The fructose-specific EIIABC component of the PTS system posed a problem of mixed chemistry. At the site in question, nonpolar helical side chains lay beside polar loops rich in acidic residues, so a binder had to cover an oily surface while accommodating groups that prefer water.

Target sequence: MLDEKNVFLNVEIDTKNDVLKFLAKKAVENGIAKNEEGVFKDLLARETDYSTGIQDGFAIPHAKSSNVIKPSIFYITTKKELKWETLDGSKVRYIFSLMVPEQNENNVHLMMLSKLATCLMEDDFKKEIISSEDKNSLIKYISKKMEEE

Starting minibinder, 94 residues: MPRIEVDESLPEEVQRKARRAAEKVAEKSAELLKEADRVVVEFHPQKDKMYNADAFFFDDEGFQVAVFRLILMGDQAIAKGRHSSGKEQYLDVQ

The two are predicted to dock like this:
């Protein structure tokens, strides 16, 4: 589920909007999407509807987009905390992004988002994600948790 | 619309969001849940601003006909459920 090419640790990005631009750029570079500006606009539109910042430094920017070719998950951490409207007032450093094609059934989008949200409610999951700096270990751990019931 | 009972130990705002989410499940799955008479919403132990609850749907004889996990994230709400038939369902219940 989580491809190594979609994981970026300790990136030097200073704002929420620049994170969304980075995600859109990488989505096209990695063959996940076909229109960078379109993906950025779709992520921003979803974020503007209501913020995807949640708690404990996490955010989940996501979009269902006609510019996306296949479902994908990204994981990004930033070198410094970002201002991002969150449920608990925390600043964001840990970002999961979910992108799905428009023609996909709503079930796939909701299934992936619900699984991710469930993981982010678990203290052990958050502690493991926050404490790890090894890309391969993170990918294995996150993929395992996302594939569980 | 079945009767919906929500755990009263939590803040009223959370209770209202859970009730609305359960109502949306009943509306969006009305055909599959046509036998449902009562819904009991129980929250999982949570700290903080994300809430995870189970909505148990019962018929008028007290048999469970479905269970939906309600995931409440600020203004967003998702329901993941399984009917007694085994059918799985995911719903936007904002």
């Amino acid at each position: 589920m989580l491809d190594e090419k979609n994981v970026f640790l300790n990136v030097e990005i200073d704002t929420k909007n620049d994170v969304l631009k980075f995600l859109a750029k990488k989505a096209v570079e990695n063959g996940i999407a076909k229109n960078e500006e379109g993906v950025f606009k779709d992520l921003l539109a979803r974020e503007t509807d209501y913020s995807t910042g949640i708690q404990d430094g996490f955010a989940i920017p996501h979009a269902k987009s006609s510019n996306v070719i296949k479902p994908s998950i990204f994981y990004i951490t930033t070198k410094k905390e970002l201002k991002w409207e969150t449920l608990d007032g925390s600043k964001v450093r840990y970002i999961f992004s979910l992108m799905v094609p428009e023609q996909n059934e709503n079930n796939v989008h909701l299934m992936m988002l619900s699984k991710l949200a469930t993981c982010l409610m678990e203290d052990d999951f958050k502690k493991e994600i926050i404490s790890s700096e090894d890309k391969n270990s993170l990918i294995k751990y996150i993929s395992k948790k996302m594939e569980e019931e | 619309m079945p009767r919906i009972e929500v755990d009263e130990s939590l803040p009223e705002e959370v209770q209202r969001k859970a009730r609305r989410a359960a109502e949306k499940v009943a509306e969006k799955s009305a055909e599959l849940l046509k036998e449902a008479d009562r819904v009991v919403v129980e929250f999982h132990p949570q700290k903080d601003k994300m809430y995870n609850a189970d909505a148990f749907f019962f018929d008028d004889e007290g048999f469970q006909v479905a269970v939906f996990r309600l995931i409440l994230m600020g203004d967003q709400a998702i329901a993941k459920g399984r009917h007694s038939s085994g059918k799985e369902q995911y719903l936007d219940v904002q």

The binder initially laid its strands against the target's helical stretch from Leu110 to Met121, while one loop and the adjoining strand made backbone hydrogen bonds to target Gln55. All structures, and all judgments of whether a change strengthened, weakened or preserved binding, were computed rather than measured. Each change was made to the working design, the best variant up to that point, and compared with it.

## Design 1: position 71

Changing isoleucine 71 to threonine was predicted to hurt binding severely. On the binder's fourth strand, Ile71 had rested against target Ser114 and Met121. The smaller, more polar threonine probably covered this surface poorly, although the variant could not be placed reliably on the target. Isoleucine stayed.

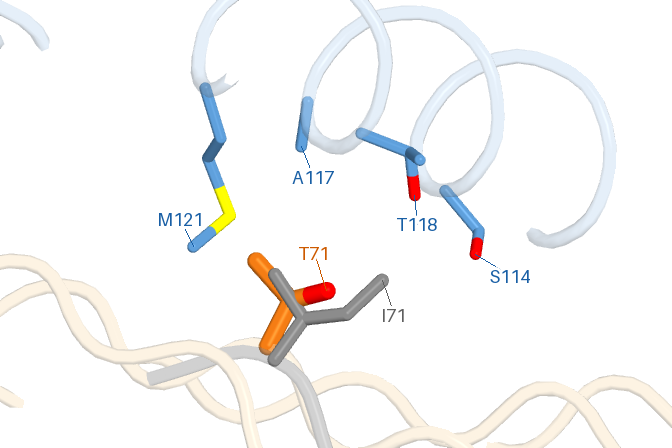
Isoleucine 71 to threonine, with the old side chain in gray, the new in orange, and target Ser114, Ala117, Thr118 and Met121 in blue. Throughout, dashed lines are the polar contacts of just the one model drawn; some don't hold up in repeat predictions, and the text doesn't count them.

## Design 2: position 50

For methionine 50 to phenylalanine, predicted binding was lower. Met50, on the binder's third strand, had touched target Ile54, Gln55, Ala117 and Met121 and made a backbone hydrogen bond to Gln55. No dependable complex emerged with phenylalanine, whose rigid ring may have fitted less well than a flexible chain. Methionine was retained.

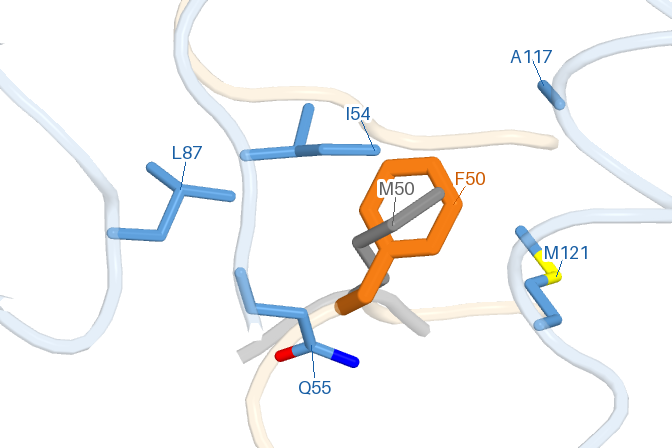
Methionine 50 to phenylalanine, among target Ile54, Gln55, Leu87, Ala117 and Met121.

## Design 3: position 45

The change of proline 45 to lysine was computed to enhance affinity. Proline, on the binder's second strand, had made no lasting target contact, whereas lysine lay against target Met121, presumably through its hydrocarbon stem. Binder Lys47 also gained contact with Met121 and a backbone hydrogen bond to target Gln55.

These gains apparently outweighed the costs: binder Ile71 left Met121, binder Lys49 left target Asp88, and binder Asp48 came near the like charge of Asp88. Lys45 entered the working design.

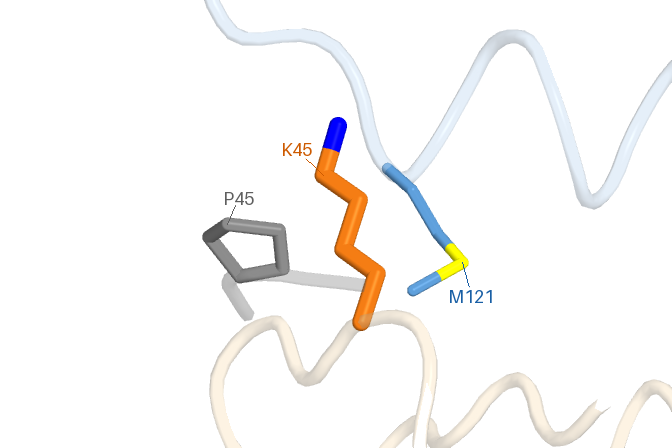
Proline 45 to lysine, beside target Met121.

## Design 4: position 50

Changing methionine 50 to valine appeared in the model to hurt binding. Valine still met target Gln55 and Met121 but lost Ile54 and Ala117, suggesting that a short, branched side chain could not span the patch. The change was set aside.

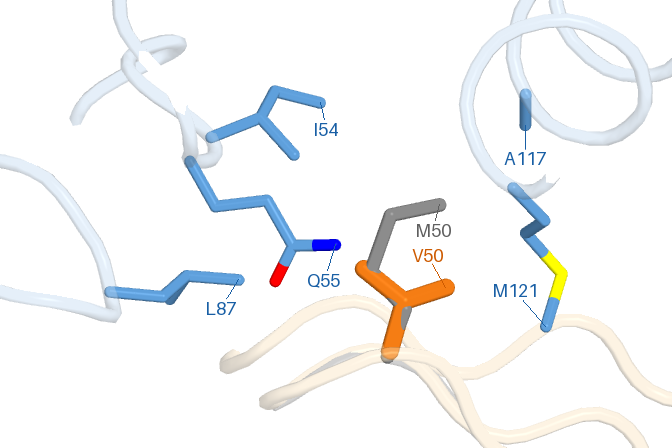
Methionine 50 to valine, with target Ile54, Gln55, Leu87, Ala117 and Met121.

## Design 5: position 52

With asparagine 52 changed to serine, predicted binding was much higher. Both residues touched target Met121 from the third strand, and the differences arose nearby. Binder Lys45 and Lys47 gained hydrogen bonds to the backbones of target Met121 and Glu122, respectively, and binder Lys49 regained target Asp88. The smaller serine plausibly let its neighbors settle closer. It was carried forward with Lys45.

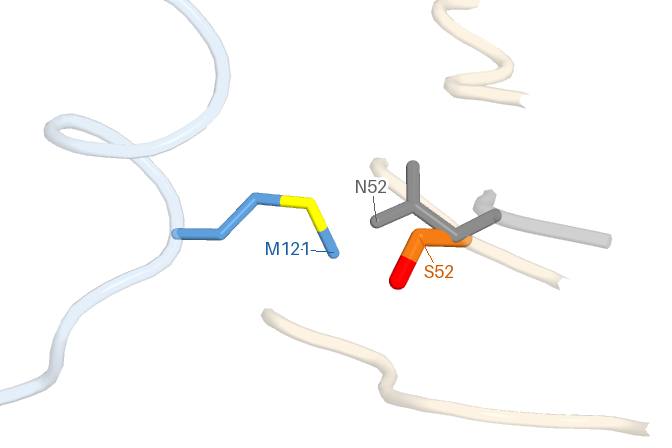
Asparagine 52 to serine, next to target Met121.

## Design 6: position 49

The change of lysine 49 to methionine was computed to leave affinity about the same. Methionine preserved this loop position's backbone hydrogen bond to target Gln55 and its contacts with target Leu87 and Asp88. The positive charge therefore seemed dispensable when a similarly long chain took its place. The working design kept lysine.

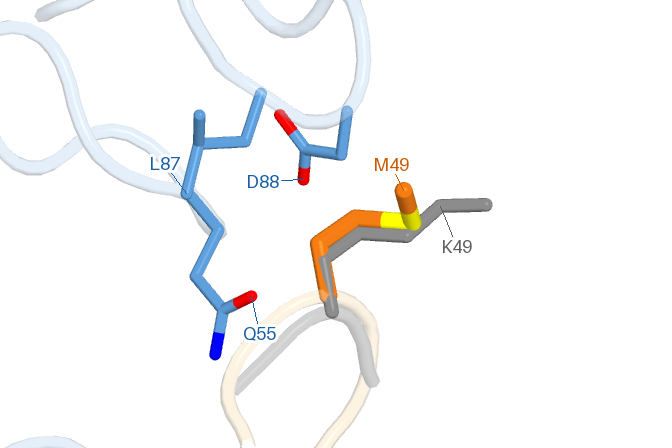
Lysine 49 to methionine, near target Gln55, Leu87 and Asp88.

## Design 7: position 94

Changing glutamine 94 to arginine looked neutral for predicted binding. Either side chain at the binder's C terminus leaned on target Tyr50. Binder Gln76 gained a contact with that tyrosine too, without evident benefit, and the change was not adopted.

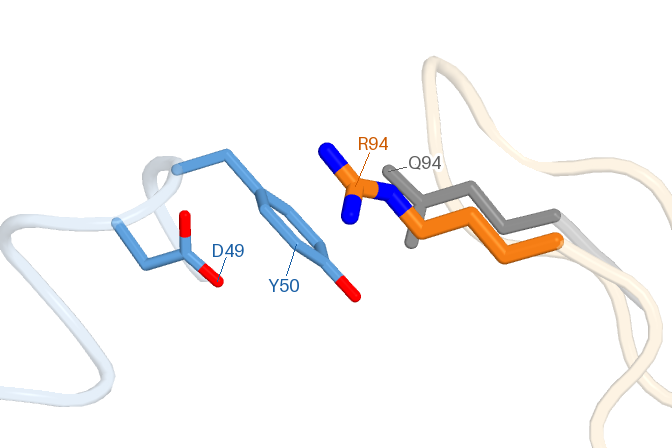
Glutamine 94 to arginine, alongside target Asp49 and Tyr50.

## Design 8: position 51

For tyrosine 51 to asparagine, modelled binding was far lower. Tyr51, on the binder's third strand, had only grazed target Met121, yet its replacement left the bound arrangement uncertain. So slight a contact did not explain the loss; the ring may have supported the binder's own fold. Tyrosine remained.

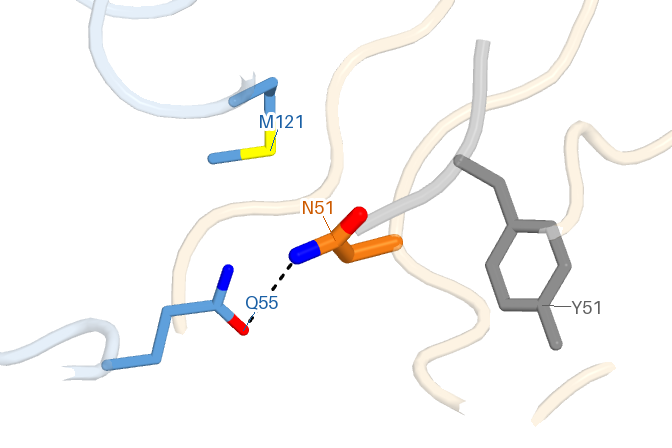
Tyrosine 51 to asparagine, with target Gln55 and Met121.

## Design 9: position 49

The change of lysine 49 to asparagine was expected to lower affinity. Asparagine kept the backbone hydrogen bond to target Gln55 and the contact with Leu87, but no longer reached Asp88. Binder Lys47 also lost its bond to target Glu122, though that had happened harmlessly with methionine at 49. Shorter reach was thus the likelier cause, and lysine stayed.

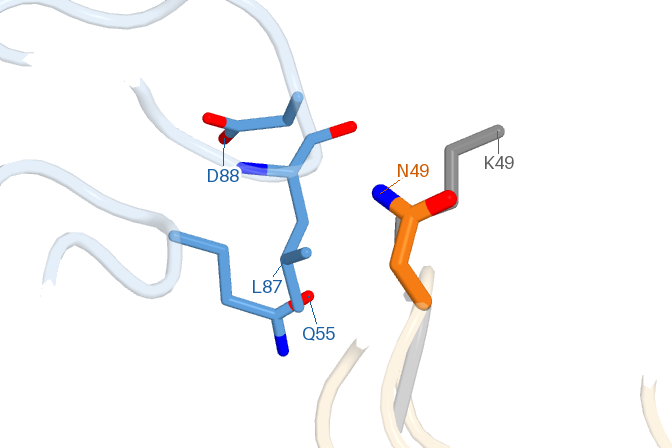
Lysine 49 to asparagine, beside target Gln55, Leu87 and Asp88.

## Design 10: position 50

Changing methionine 50 to valine, now with Ser52 in the binder, was again predicted to hurt binding. Methionine by this stage touched target Leu120 as well as Ile54, Gln55, Ala117 and Met121. Valine held only Gln55 and Met121, suggesting that nonpolar character could not substitute for length. It was discarded.

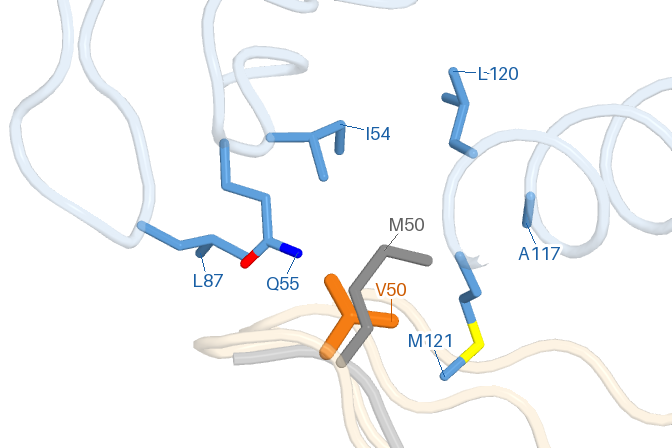
Methionine 50 to valine, among target Ile54, Gln55, Leu87, Ala117, Leu120 and Met121.

## Design 11: position 47

For lysine 47 to tyrosine, computed binding was lower. From the second strand, tyrosine preserved the backbone hydrogen bond to target Gln55 and the contact with Met121. It gave up target Glu122, including the bond to its backbone, for hydrogen bonds to Asp123 and Lys126. These perhaps failed to repay the loss of a positive charge beside an acidic loop. Lysine was kept.

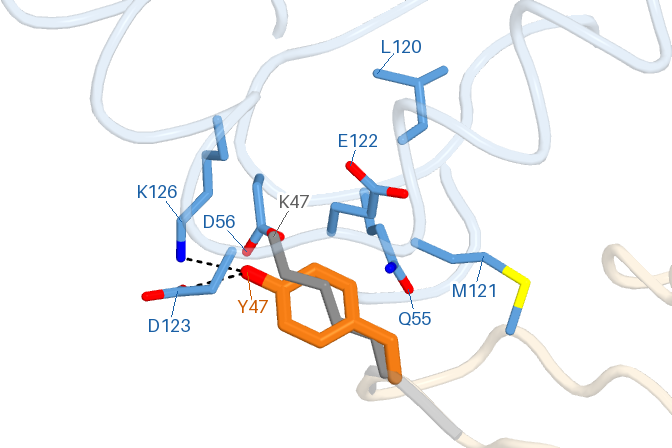
Lysine 47 to tyrosine, with target Gln55, Met121, Glu122, Asp123 and Lys126 among the residues drawn.

## Design 12: position 52

The change of serine 52 to lysine was computed to lower affinity sharply. Lysine still touched target Met121, but binder Lys47 lost its own contact there and its hydrogen bonds to target Gln55 and Glu122. A new contact between binder Ile78 and target Leu110 did not compensate. Together with the asparagine result, this implied little room at position 52, and serine stayed.

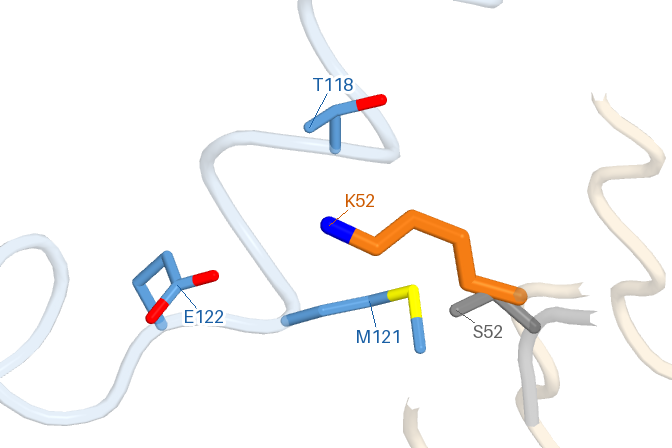
Serine 52 to lysine, near target Thr118, Met121 and Glu122.

## Design 13: position 46

Changing glutamine 46 to leucine was predicted to hurt binding greatly. Glutamine, on the second strand, had merely brushed target Met121, and leucine made no persistent contact. However, binder Lys47 lost its Met121 contact and its bond to target Glu122, and binder Lys49 lost its backbone bond to target Gln55, even as a salt bridge formed between binder Lys45 and Glu122. Glutamine, which may have held this segment in position, was retained.

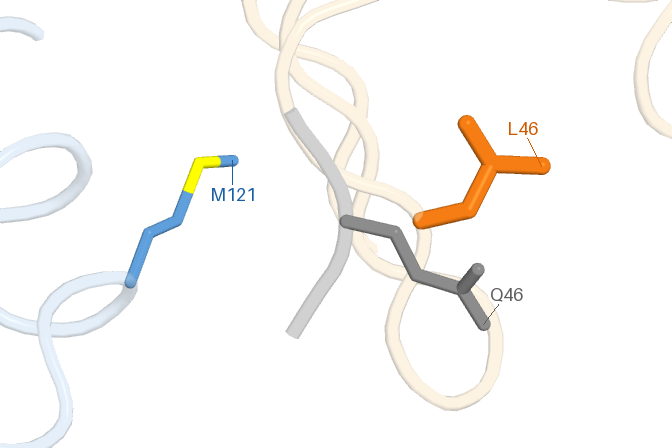
Glutamine 46 to leucine, with target Met121.

## Design 14: position 80

For lysine 80 to asparagine, predicted binding held steady. This fifth-strand position traded a salt bridge with target Glu149 for a hydrogen bond to target Ser114. The interactions may have been of similar worth, or both minor. The working design was unchanged.

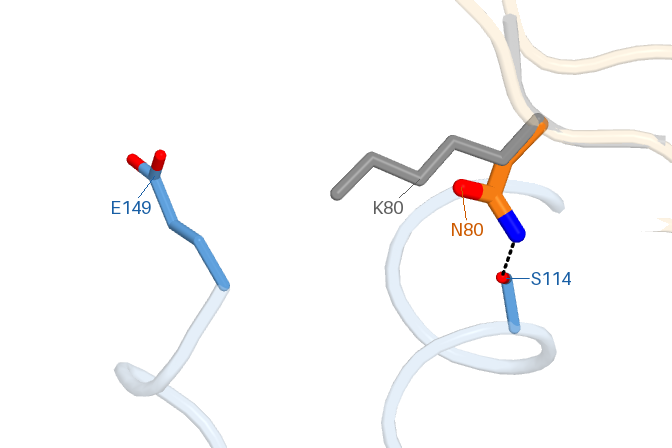
Lysine 80 to asparagine, with target Ser114 and Glu149.

## Design 15: position 51

The change of tyrosine 51 to histidine was modelled as strongly lowering affinity. Both rings made only marginal contact with target Met121. Binder Met50 lost target Leu120, while binder Lys47 lost its bond to target Glu122 and approached the like charge of target Lys126; binder Lys45 gained a salt bridge to Glu122. As with asparagine, an indirect structural role for tyrosine seemed likely, and it stayed.

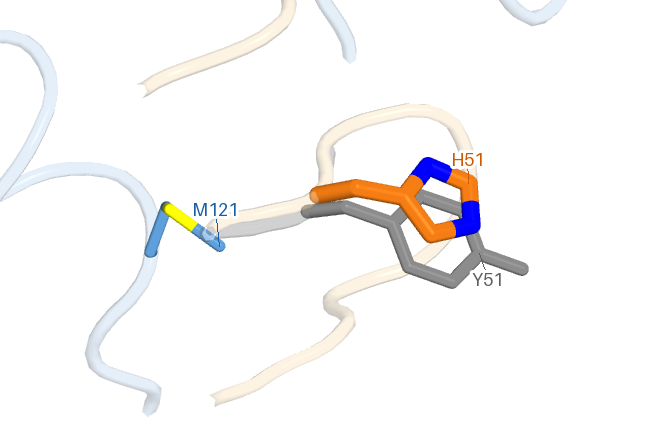
Tyrosine 51 to histidine, beside target Met121.

## Design 16: position 50

Changing methionine 50 to glutamine was expected to damage binding severely. No trustworthy placement was obtained, so the new contacts were unknown. Glutamine has roughly methionine's reach, but its amide was probably ill suited to burial among target Ile54, Ala117, Leu120 and Met121. Methionine remained.

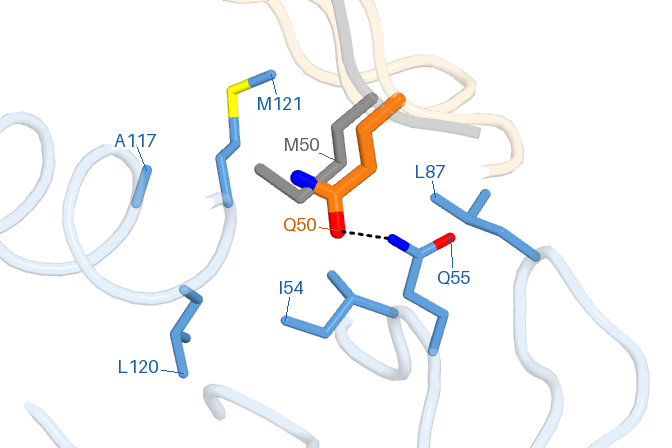
Methionine 50 to glutamine, among target Ile54, Gln55, Leu87, Ala117, Leu120 and Met121.

## Design 17: position 46

For glutamine 46 to glutamate, predicted binding was far lower. Glutamate lacked even glutamine's faint contact with target Met121. Binder Lys47 and Lys49 both lost their backbone bonds to target Gln55, and Lys47 its bond to target Glu122, although binder Lys45 again paired with Glu122. Since neither leucine nor a similarly shaped acid served, the neutral amide probably helped organize this segment. Glutamine was kept.

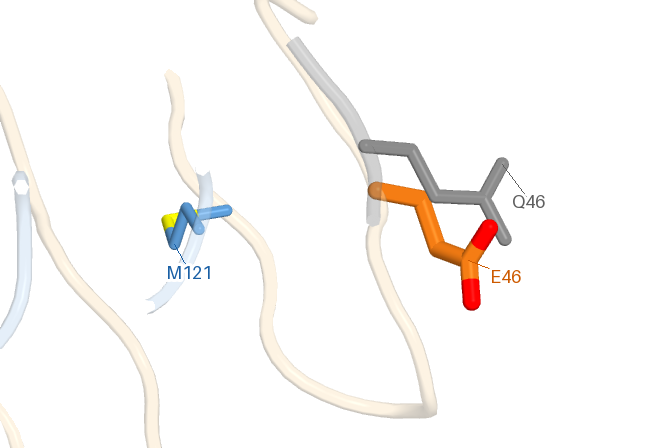
Glutamine 46 to glutamate, with target Met121.

## Design 18: position 48

The change of aspartate 48 to glycine was computed to enhance affinity. In the binder's loop, aspartate had rested on target Gln55 with its charge close to target Asp88. Glycine kept only a light touch on Gln55 but removed that repulsion. Because the same charges had separated in other variants without a net gain, added backbone freedom may also have helped. Gly48 was adopted.

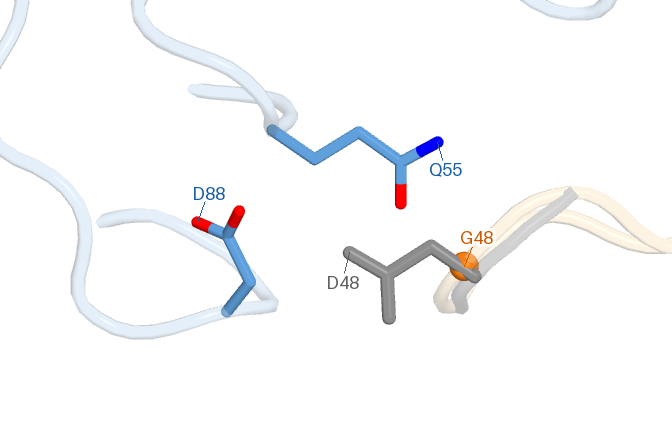
Aspartate 48 to glycine, near target Gln55 and Asp88.

## The resulting interface

Design 18 was the best overall, with far better predicted binding than the start. It combined proline 45 to lysine, aspartate 48 to glycine and asparagine 52 to serine.

Final sequence: MPRIEVDESLPEEVQRKARRAAEKVAEKSAELLKEADRVVVEFHKQKGKMYSADAFFFDDEGFQVAVFRLILMGDQAIAKGRHSSGKEQYLDVQ

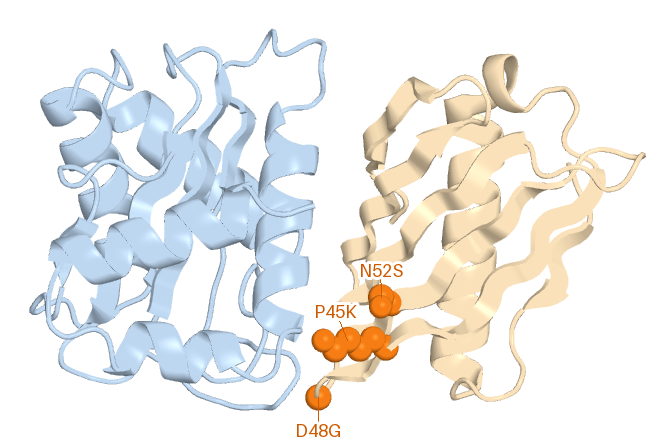
The whole final complex, with the target in pale blue, the binder in pale orange, and side chains that differ from the start as orange spheres.

Its confidently modelled interface centered on target Met121, surrounded by binder Lys45, Lys47, Met50 and Ser52. Binder Lys47 and Lys49 made backbone hydrogen bonds to target Gln55, and Lys47 formed a salt bridge with target Asp56. Binder Ile71, Met73, Ile78 and Tyr90 covered the helical surface from target Leu110 to Ala117.

The predictions favored a binder with a long, flexible, nonpolar side chain at 50, isoleucine over threonine at 71, lysines at 45 and 47, a long side chain at 49, and small residues at 48 and 52. They also favored keeping Gln46 and Tyr51 despite their scant target contact, while positions 80 and 94 tolerated the substitutions tried. They weighed against a short, aromatic or polar residue at 50, bulk at 52, an acid at 46 or 48, and changes that loosened the backbone hydrogen bonds to target Gln55.